The target is the cadherin domain of human Cadherin-15: VLAPPPPGSLCSEPHQGPGLLLGATDEDLPPHGAPFHFQLSPRLPELGRNWSLSQVNVSHARLRPRHQVPEGLHRLSLLLRDSGQPPQQREQPLNVTVCRCGKDGVCLP

The starting antibody Fv, with residues numbered sequentially along each chain, is: VH: QVQLVQSGAEVKKPGASVKVSCKASGYGAIFSIIHWVRQAPGQGLEWMGYIDLYDGKTKYNEKFKGKATMTSDTSASTAYMELSSLRSDDTAVYYCARQEQPYDPLDYWGQGTTVTVSS VL: DIVMTQSPSTLSASVGDRVTITCKASQSIRIDLAWYQQKPGKAPKLLISDASFLESGVPSRFSGSGSGTEFTLTISSLQPDDFATYFCQQYYDYPWTFGQGTKLEIK

This is the structural model for those sequences.
Amino acid sequence: VLAPPPPGSLCSEPHQGPGLLLGATDEDLPPHGAPFHFQLSPRLPELGRNWSLSQVNVSHARLRPRHQVPEGLHRLSLLLRDSGQPPQQREQPLNVTVCRCGKDGVCLP
Amino acid sequence: QVQLVQSGAEVKKPGASVKVSCKASGYGAIFSIIHWVRQAPGQGLEWMGYIDLYDGKTKYNEKFKGKATMTSDTSASTAYMELSSLRSDDTAVYYCARQEQPYDPLDYWGQGTTVTVSS
Amino acid sequence: DIVMTQSPSTLSASVGDRVTITCKASQSIRIDLAWYQQKPGKAPKLLISDASFLESGVPSRFSGSGSGTEFTLTISSLQPDDFATYFCQQYYDYPWTFGQGTKLEIK
């Protein structure tokens, strides 16, 4: 399952602020479940045109917009894949709040 | 960091087949989407298609349907491309390259496999 | 198929020069454009994604700009290591297509 997103929101401008860190856990003992991979759901192809993911470690990925996105709530969907035996994948919804950020990468009120 | 290592150079006669391999290694290699790109001598780059190592899903450039067959071995993190009914104009360097996410470009490339078709 | 046209085909320049390579798409590809560098006998190397995002480990003298149908790659102060062939590539729609390449040569 996804770990809770960090407090606050994604900045509307790409590469402003730290992005949104996503995490996963698996019920199986390592290494049977890890590494995990986060992918934007292929069932919603437009997601990949607006959002990027980069893998940070065996259980975490970071989400950023590819370009400036509107402020407010965005409904995304992820495909999570594990390395278990058997390997498993599932779709999981993800809601992201986008804000305008100041120079410090922190949301403005 | 993902590393892609391809099989060695091949010299073939017209009409033969060749199978090129591309082994992905490193953190998260099994999740790679492997694209095949060819470069004929002195020419530019031409996209041939992809295979997702995780589930074997493929997409081909229509130009290469019937010529190229892409397969994978997920447990070995290896992609294969077989070229059939080789002709002299199939002479090229064939690269595999990794896409991490749909709609990403190709961030890691194999060293290339030279296929030479001559009579 | 989306046709990608690069200009110039060959560019001669000296170390320290500012150079610009242009890539035109036959239809809008929004920002779904990458730039690659290829040296003789080597695989291409990704420099820039999404028209303007500099990939990790790529020197800051490289930059990209553009959207829609016109894109540029700029090298602000040419270094000896930069002499290579450069390709643009669209990943907006299948089949993916590359520009024909720009060979950057030392003057």

All structures and binding effects described here are computed estimates, and none has been tested experimentally.

Light Y92 rests against target R49 and hydrogen-bonds to it through its own backbone. Would light Y92T bind better or worse than the starting design, our first template? Neither: predicted binding is about the same. Threonine only grazes target R49, but light D93 gains a salt bridge to that arginine, which may compensate. The template stays.

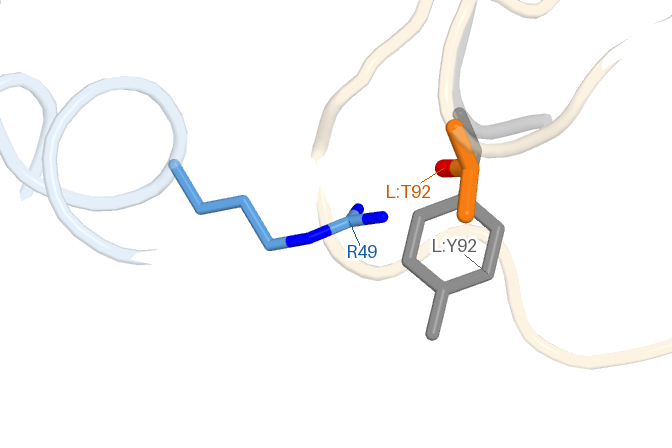
Light Y92T is shown beside target R49, with the old side chain gray, the new one orange and the target blue. Throughout, dashed lines are the polar contacts of just the one model drawn; only those that persist from model to model count as bonds in the text.

Heavy E100 hydrogen-bonds to the backbone of target Q55. Does heavy E100L make a better binder? No, the two are predicted to be on par, so glutamate stays. Leucine lies against target H37 and bonds to it through its own backbone, apparently an even trade.

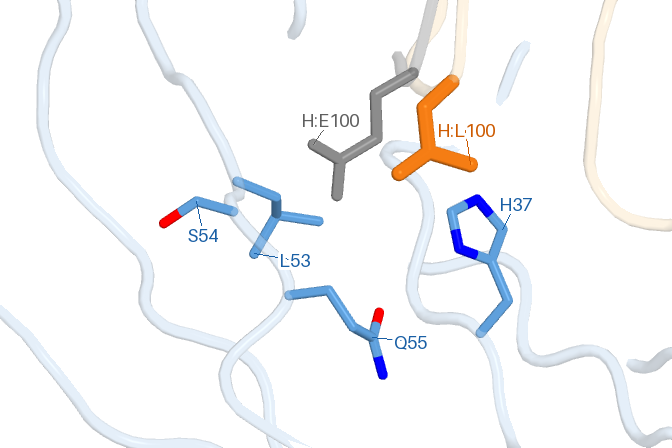
Heavy E100L is shown with target H37, L53, S54 and Q55.

Heavy Q101 hydrogen-bonds to the backbone of target F38 and L40 and touches target L53. Is it true that heavy Q101Y changes binding very little? No, predicted binding deteriorates, and glutamine stays. Tyrosine contacts target H37, F38, Q39, L53 and S54 and hydrogen-bonds to Q55. This broader contact probably cannot replace the bonds between the glutamine amide and the target backbone.

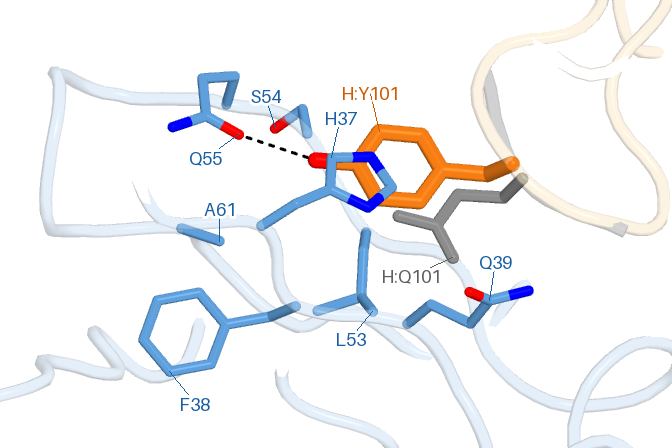
Heavy Q101Y appears among target H37, F38, Q39, L53, S54 and Q55.

Light D50 forms a salt bridge with target R66. Would light D50Q strengthen or weaken binding? Neither, by prediction, and the template is unchanged. Glutamine hardly reaches the arginine, suggesting that this salt bridge is dispensable here.

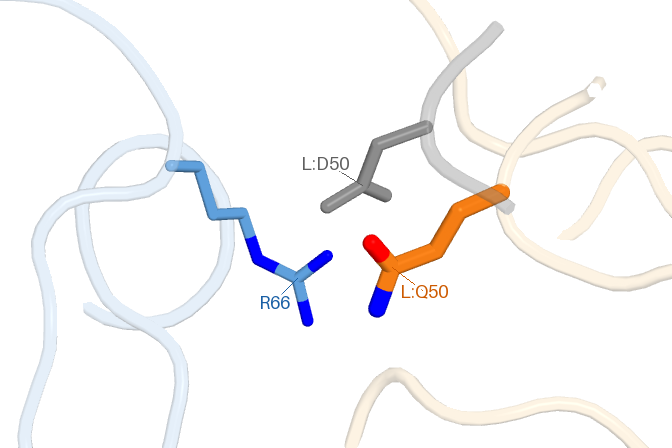
Light D50Q is shown beside target R66.

Heavy P102, in the third heavy-chain binding loop, sits against target Q39. Is the heavy P102Y version a better binder? Yes, it is predicted to be, and it becomes the template. Tyrosine contacts target Q39 and P42, and the backbones of heavy Y102 and E100 both hydrogen-bond to Q39. Neighboring heavy Y103 shifts its bond from the backbone of target P45 to that of S41. Removing proline frees a backbone NH and relaxes the loop, which may matter as much as adding the ring.

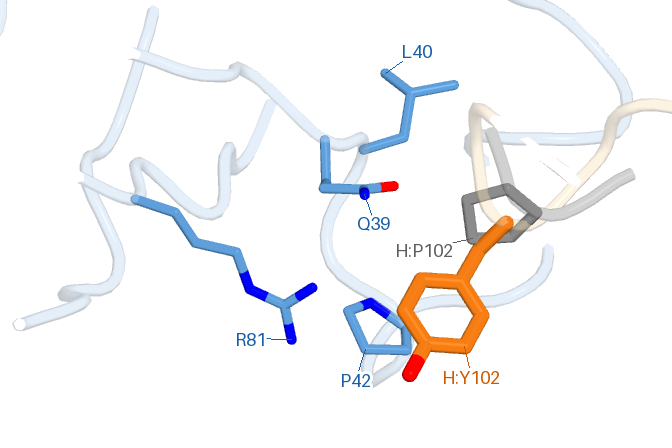
Heavy P102Y appears with target Q39, L40, P42 and R81.

Heavy D104, originally paired with target R66, now just brushes target L53. Does heavy D104N leave binding nearly unchanged? Yes, modeled binding holds steady, and the mutation is not kept. Asparagine makes no lasting target contact, and the charge seems to count for little in this template.

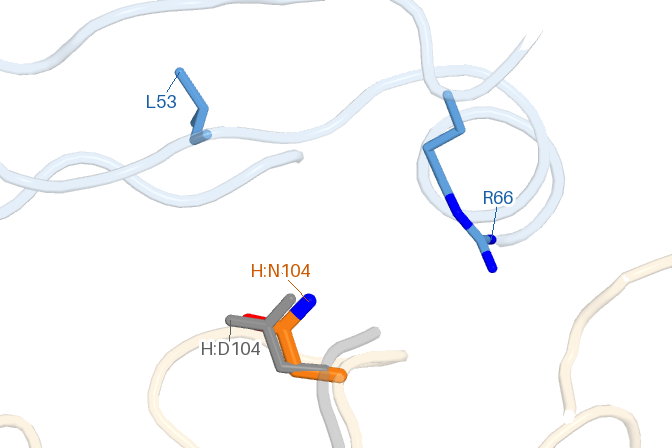
Heavy D104N is shown with target L53 and R66.

Heavy Y103 lies against target L40, P45 and G48 and bonds to the S41 backbone. Would heavy Y103V bind better or worse? The prediction is about the same, so tyrosine stays. Valine retains only target G48, which suggests that the ring's longer reach adds little.

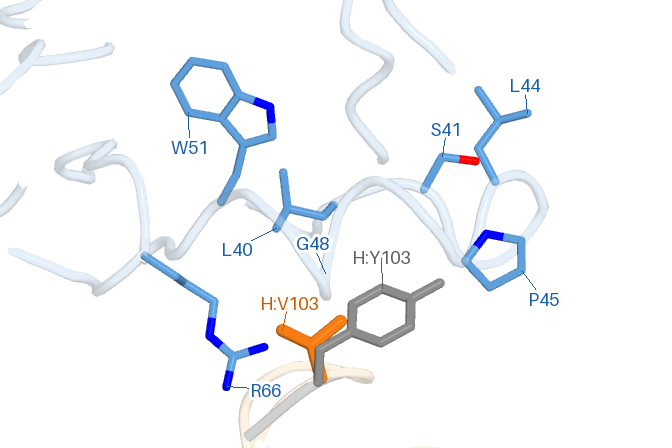
Heavy Y103V appears near target L40, S41, P45 and G48.

Heavy Y102 touches target Q39 and P42, with a backbone hydrogen bond to Q39. Does heavy Y102H improve on it? No, their predicted binding is comparable, and the template stands. Histidine only skims target Q39 and R66. The earlier gain may therefore owe more to losing proline than to tyrosine's particular contacts.

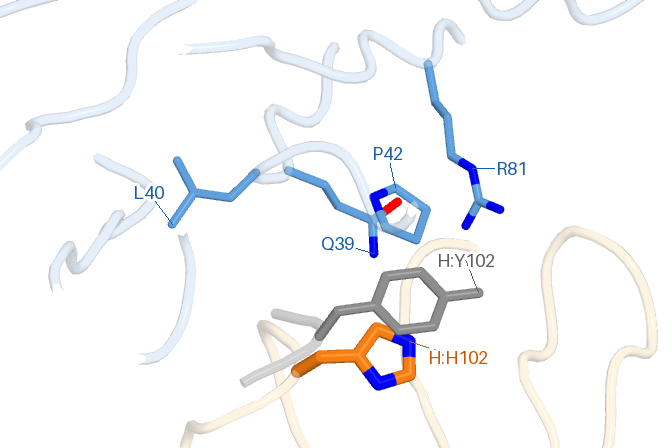
Heavy Y102H is shown with target Q39, L40, P42 and R81.

Heavy Y103 still spans target L40, S41, P45 and G48. Is it true that heavy Y103I makes little difference? It is: computed binding is similar, and the template stays. Isoleucine, like valine, keeps just target G48, so an aromatic ring appears unnecessary.

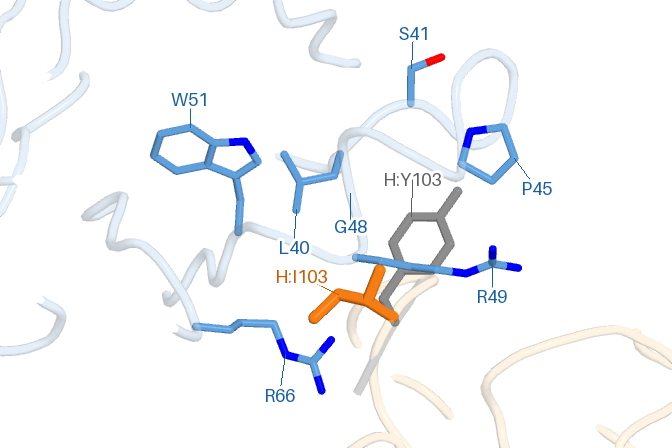
Heavy Y103I appears near target L40, S41, P45, G48 and R49.

Would heavy Y103H, which puts a smaller polar ring in place of that same tyrosine, bind better or worse? Neither, according to the prediction, so tyrosine remains. Histidine meets target G48 and R49, and its backbone bonds to target R66. The position seems tolerant, with the G48 contact common to every residue tried.

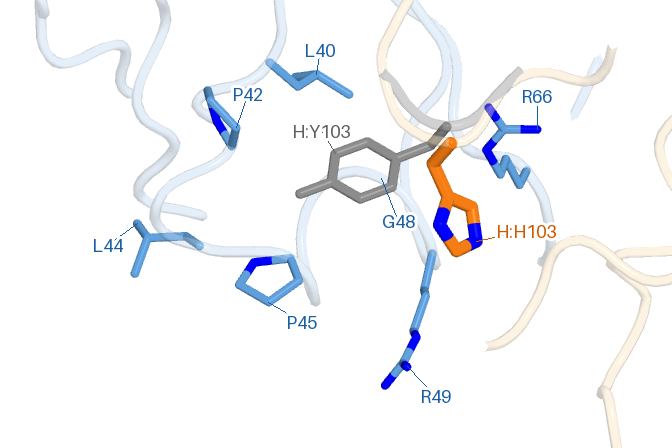
Heavy Y103H is shown with target L40, P45, G48, R49 and R66.

Light Y92 still leans on target R49 and holds it by a backbone hydrogen bond. Is light Y92E a better binder? No, it is predicted to match the template and is set aside. Glutamate forms a salt bridge with that arginine, plausibly exchanging one interaction for another of similar worth.

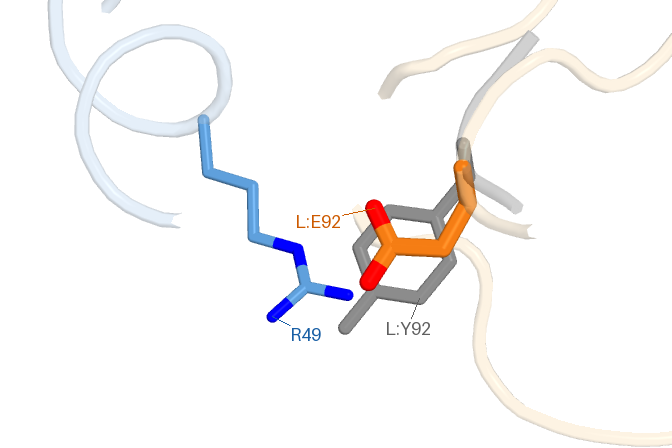
Light Y92E appears beside target R49.

Light S49 is a framework residue with no stable target contact. Does light S49R leave binding much as it was? No, predicted binding improves, and this variant becomes the template. The new arginine only grazes target R64. Elsewhere, heavy E100 meets target S54 and heavy Y103 regains target P45 and R49, while heavy D52 loses its salt bridge to target R81. The effect may be indirect, as these contacts do not clearly explain it.

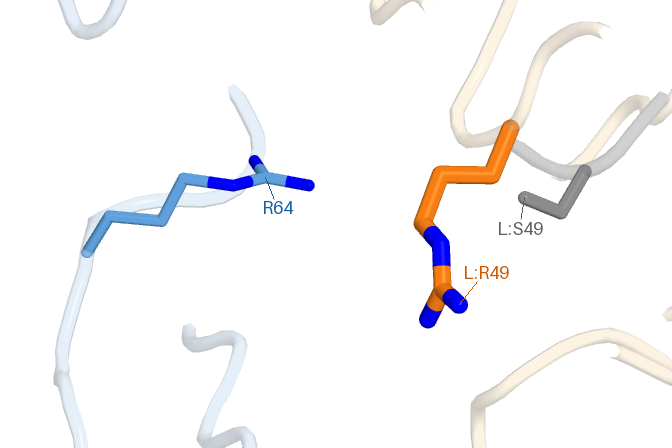
Light S49R is shown beside target R64.

Heavy Y54 rests on target R81 and P87. Would the larger ring of heavy Y54W bind better or worse? Worse, by prediction, so tyrosine stays. Tryptophan keeps those contacts, adds target Q88 and Q89, and bonds to the D82 backbone. Across the interface, however, light D50 loses a salt bridge to target R64. The extra bulk may disturb the overall fit, though the cause is unclear.

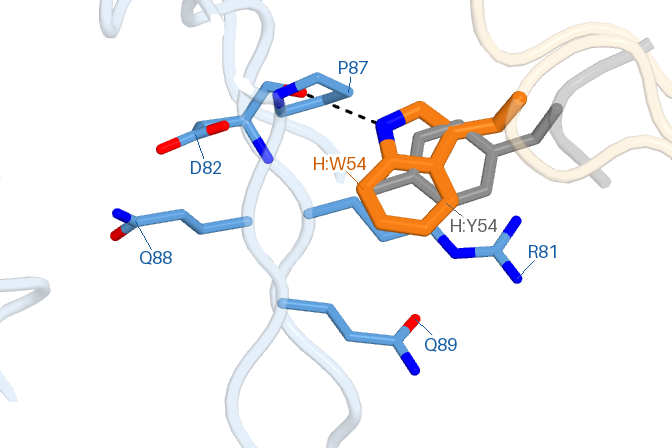
Heavy Y54W appears with target R81, D82, P87, Q88 and Q89.

Heavy D104 still only brushes target L53. Does heavy D104N make a better binder on the current template? Yes, this time predicted binding improves, and the mutation is carried forward. Asparagine is just as loosely engaged with L53, while heavy F31 gains target P87 and some other contacts disappear, leaving no obvious explanation. Only light S49R separates this round's template from the one used earlier, so the effect appears to depend on that background.

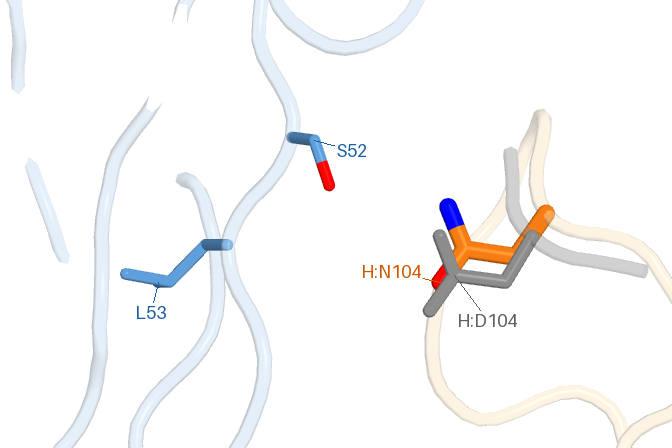
Heavy D104N is shown with target S52 and L53.

Heavy Q101 now hydrogen-bonds to the backbone of target F38, L40 and L53 and lies against Q39 and L53. Is it true that heavy Q101V has little effect? No, modeled binding weakens, and the template stands. Valine keeps only target Q39, and the antibody shifts on the target, probably because a nonpolar side chain cannot supply the anchoring bonds.

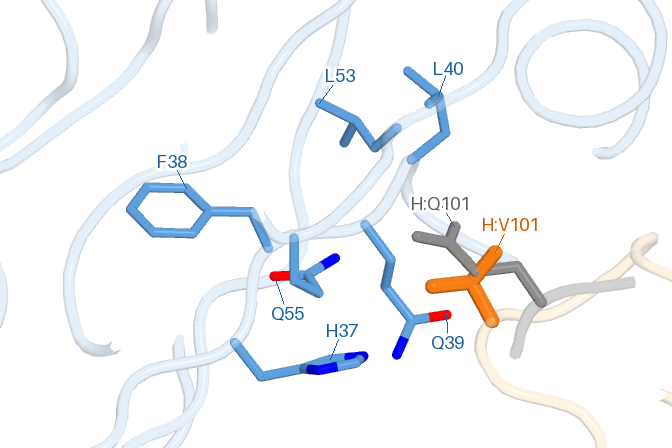
Heavy Q101V appears among target F38, Q39, L40 and L53.

Light F53 nestles against target P14, H15 and R64. Would light F53Y bind better or worse? It is predicted to bind worse, so phenylalanine stays. Tyrosine retains target H15 and R64 but loses P14, suggesting that the added hydroxyl fits poorly near this nonpolar proline.

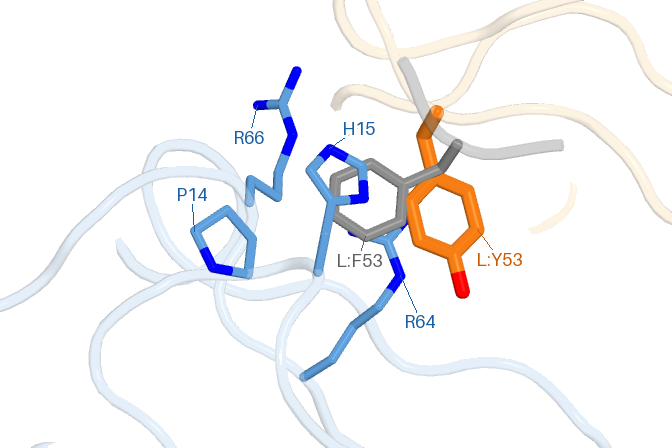
Light F53Y is shown with target P14, H15, R64 and R66.

Heavy Q101 reaches the backbone of target F38, L40 and L53 with its amide. Is heavy Q101N, with the same group on a shorter arm, a better binder? No, it is predicted to be far poorer and is dropped. Asparagine touches target Q39 and bonds to the L53 backbone but loses F38 and L40. The amide apparently needs glutamine's length to bridge these strands.

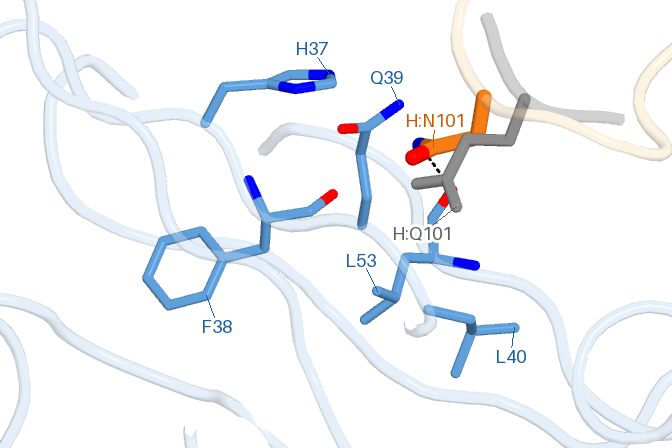
Heavy Q101N appears among target H37, F38, Q39, L40 and L53.

The best design carries heavy P102Y, heavy D104N and light S49R, has a confidently modeled interface, and is predicted to bind far better than the start: VH: QVQLVQSGAEVKKPGASVKVSCKASGYGAIFSIIHWVRQAPGQGLEWMGYIDLYDGKTKYNEKFKGKATMTSDTSASTAYMELSSLRSDDTAVYYCARQEQYYNPLDYWGQGTTVTVSS VL: DIVMTQSPSTLSASVGDRVTITCKASQSIRIDLAWYQQKPGKAPKLLIRDASFLESGVPSRFSGSGSGTEFTLTISSLQPDDFATYFCQQYYDYPWTFGQGTKLEIK

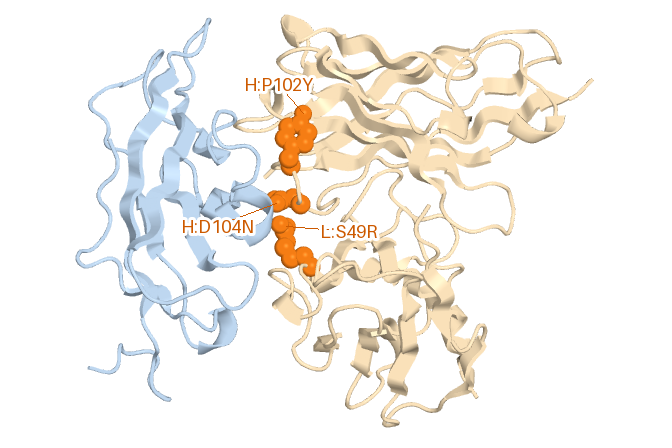
The whole complex is shown with the target pale blue, the binder pale orange and the side chains that differ from the start as orange spheres.

Against this target, the predictions most clearly favor glutamine at heavy 101, bonded to the backbone of target F38, L40 and L53. They also prefer phenylalanine at light 53, against target P14, H15 and R64, and tyrosine at heavy 54, against target R81. The rings of heavy Y27 and F31 supply further contact, though neither is varied here. Acidic light D32 and D50 pair with target R66, and light D50 also with R64, although glutamine is tolerated at light 50 in the starting design.

Around these contacts, the predictions favor tyrosine or histidine over proline at heavy 102, arginine at light 49 and, with that arginine present, asparagine at heavy 104. Heavy 100, heavy 103 and light 92 accept the replacements tried. The changes to avoid, on these estimates, are a shorter or aromatic side chain at heavy 101, a hydroxyl on light F53 and tryptophan at heavy 54, even where the replacement touches more of the target.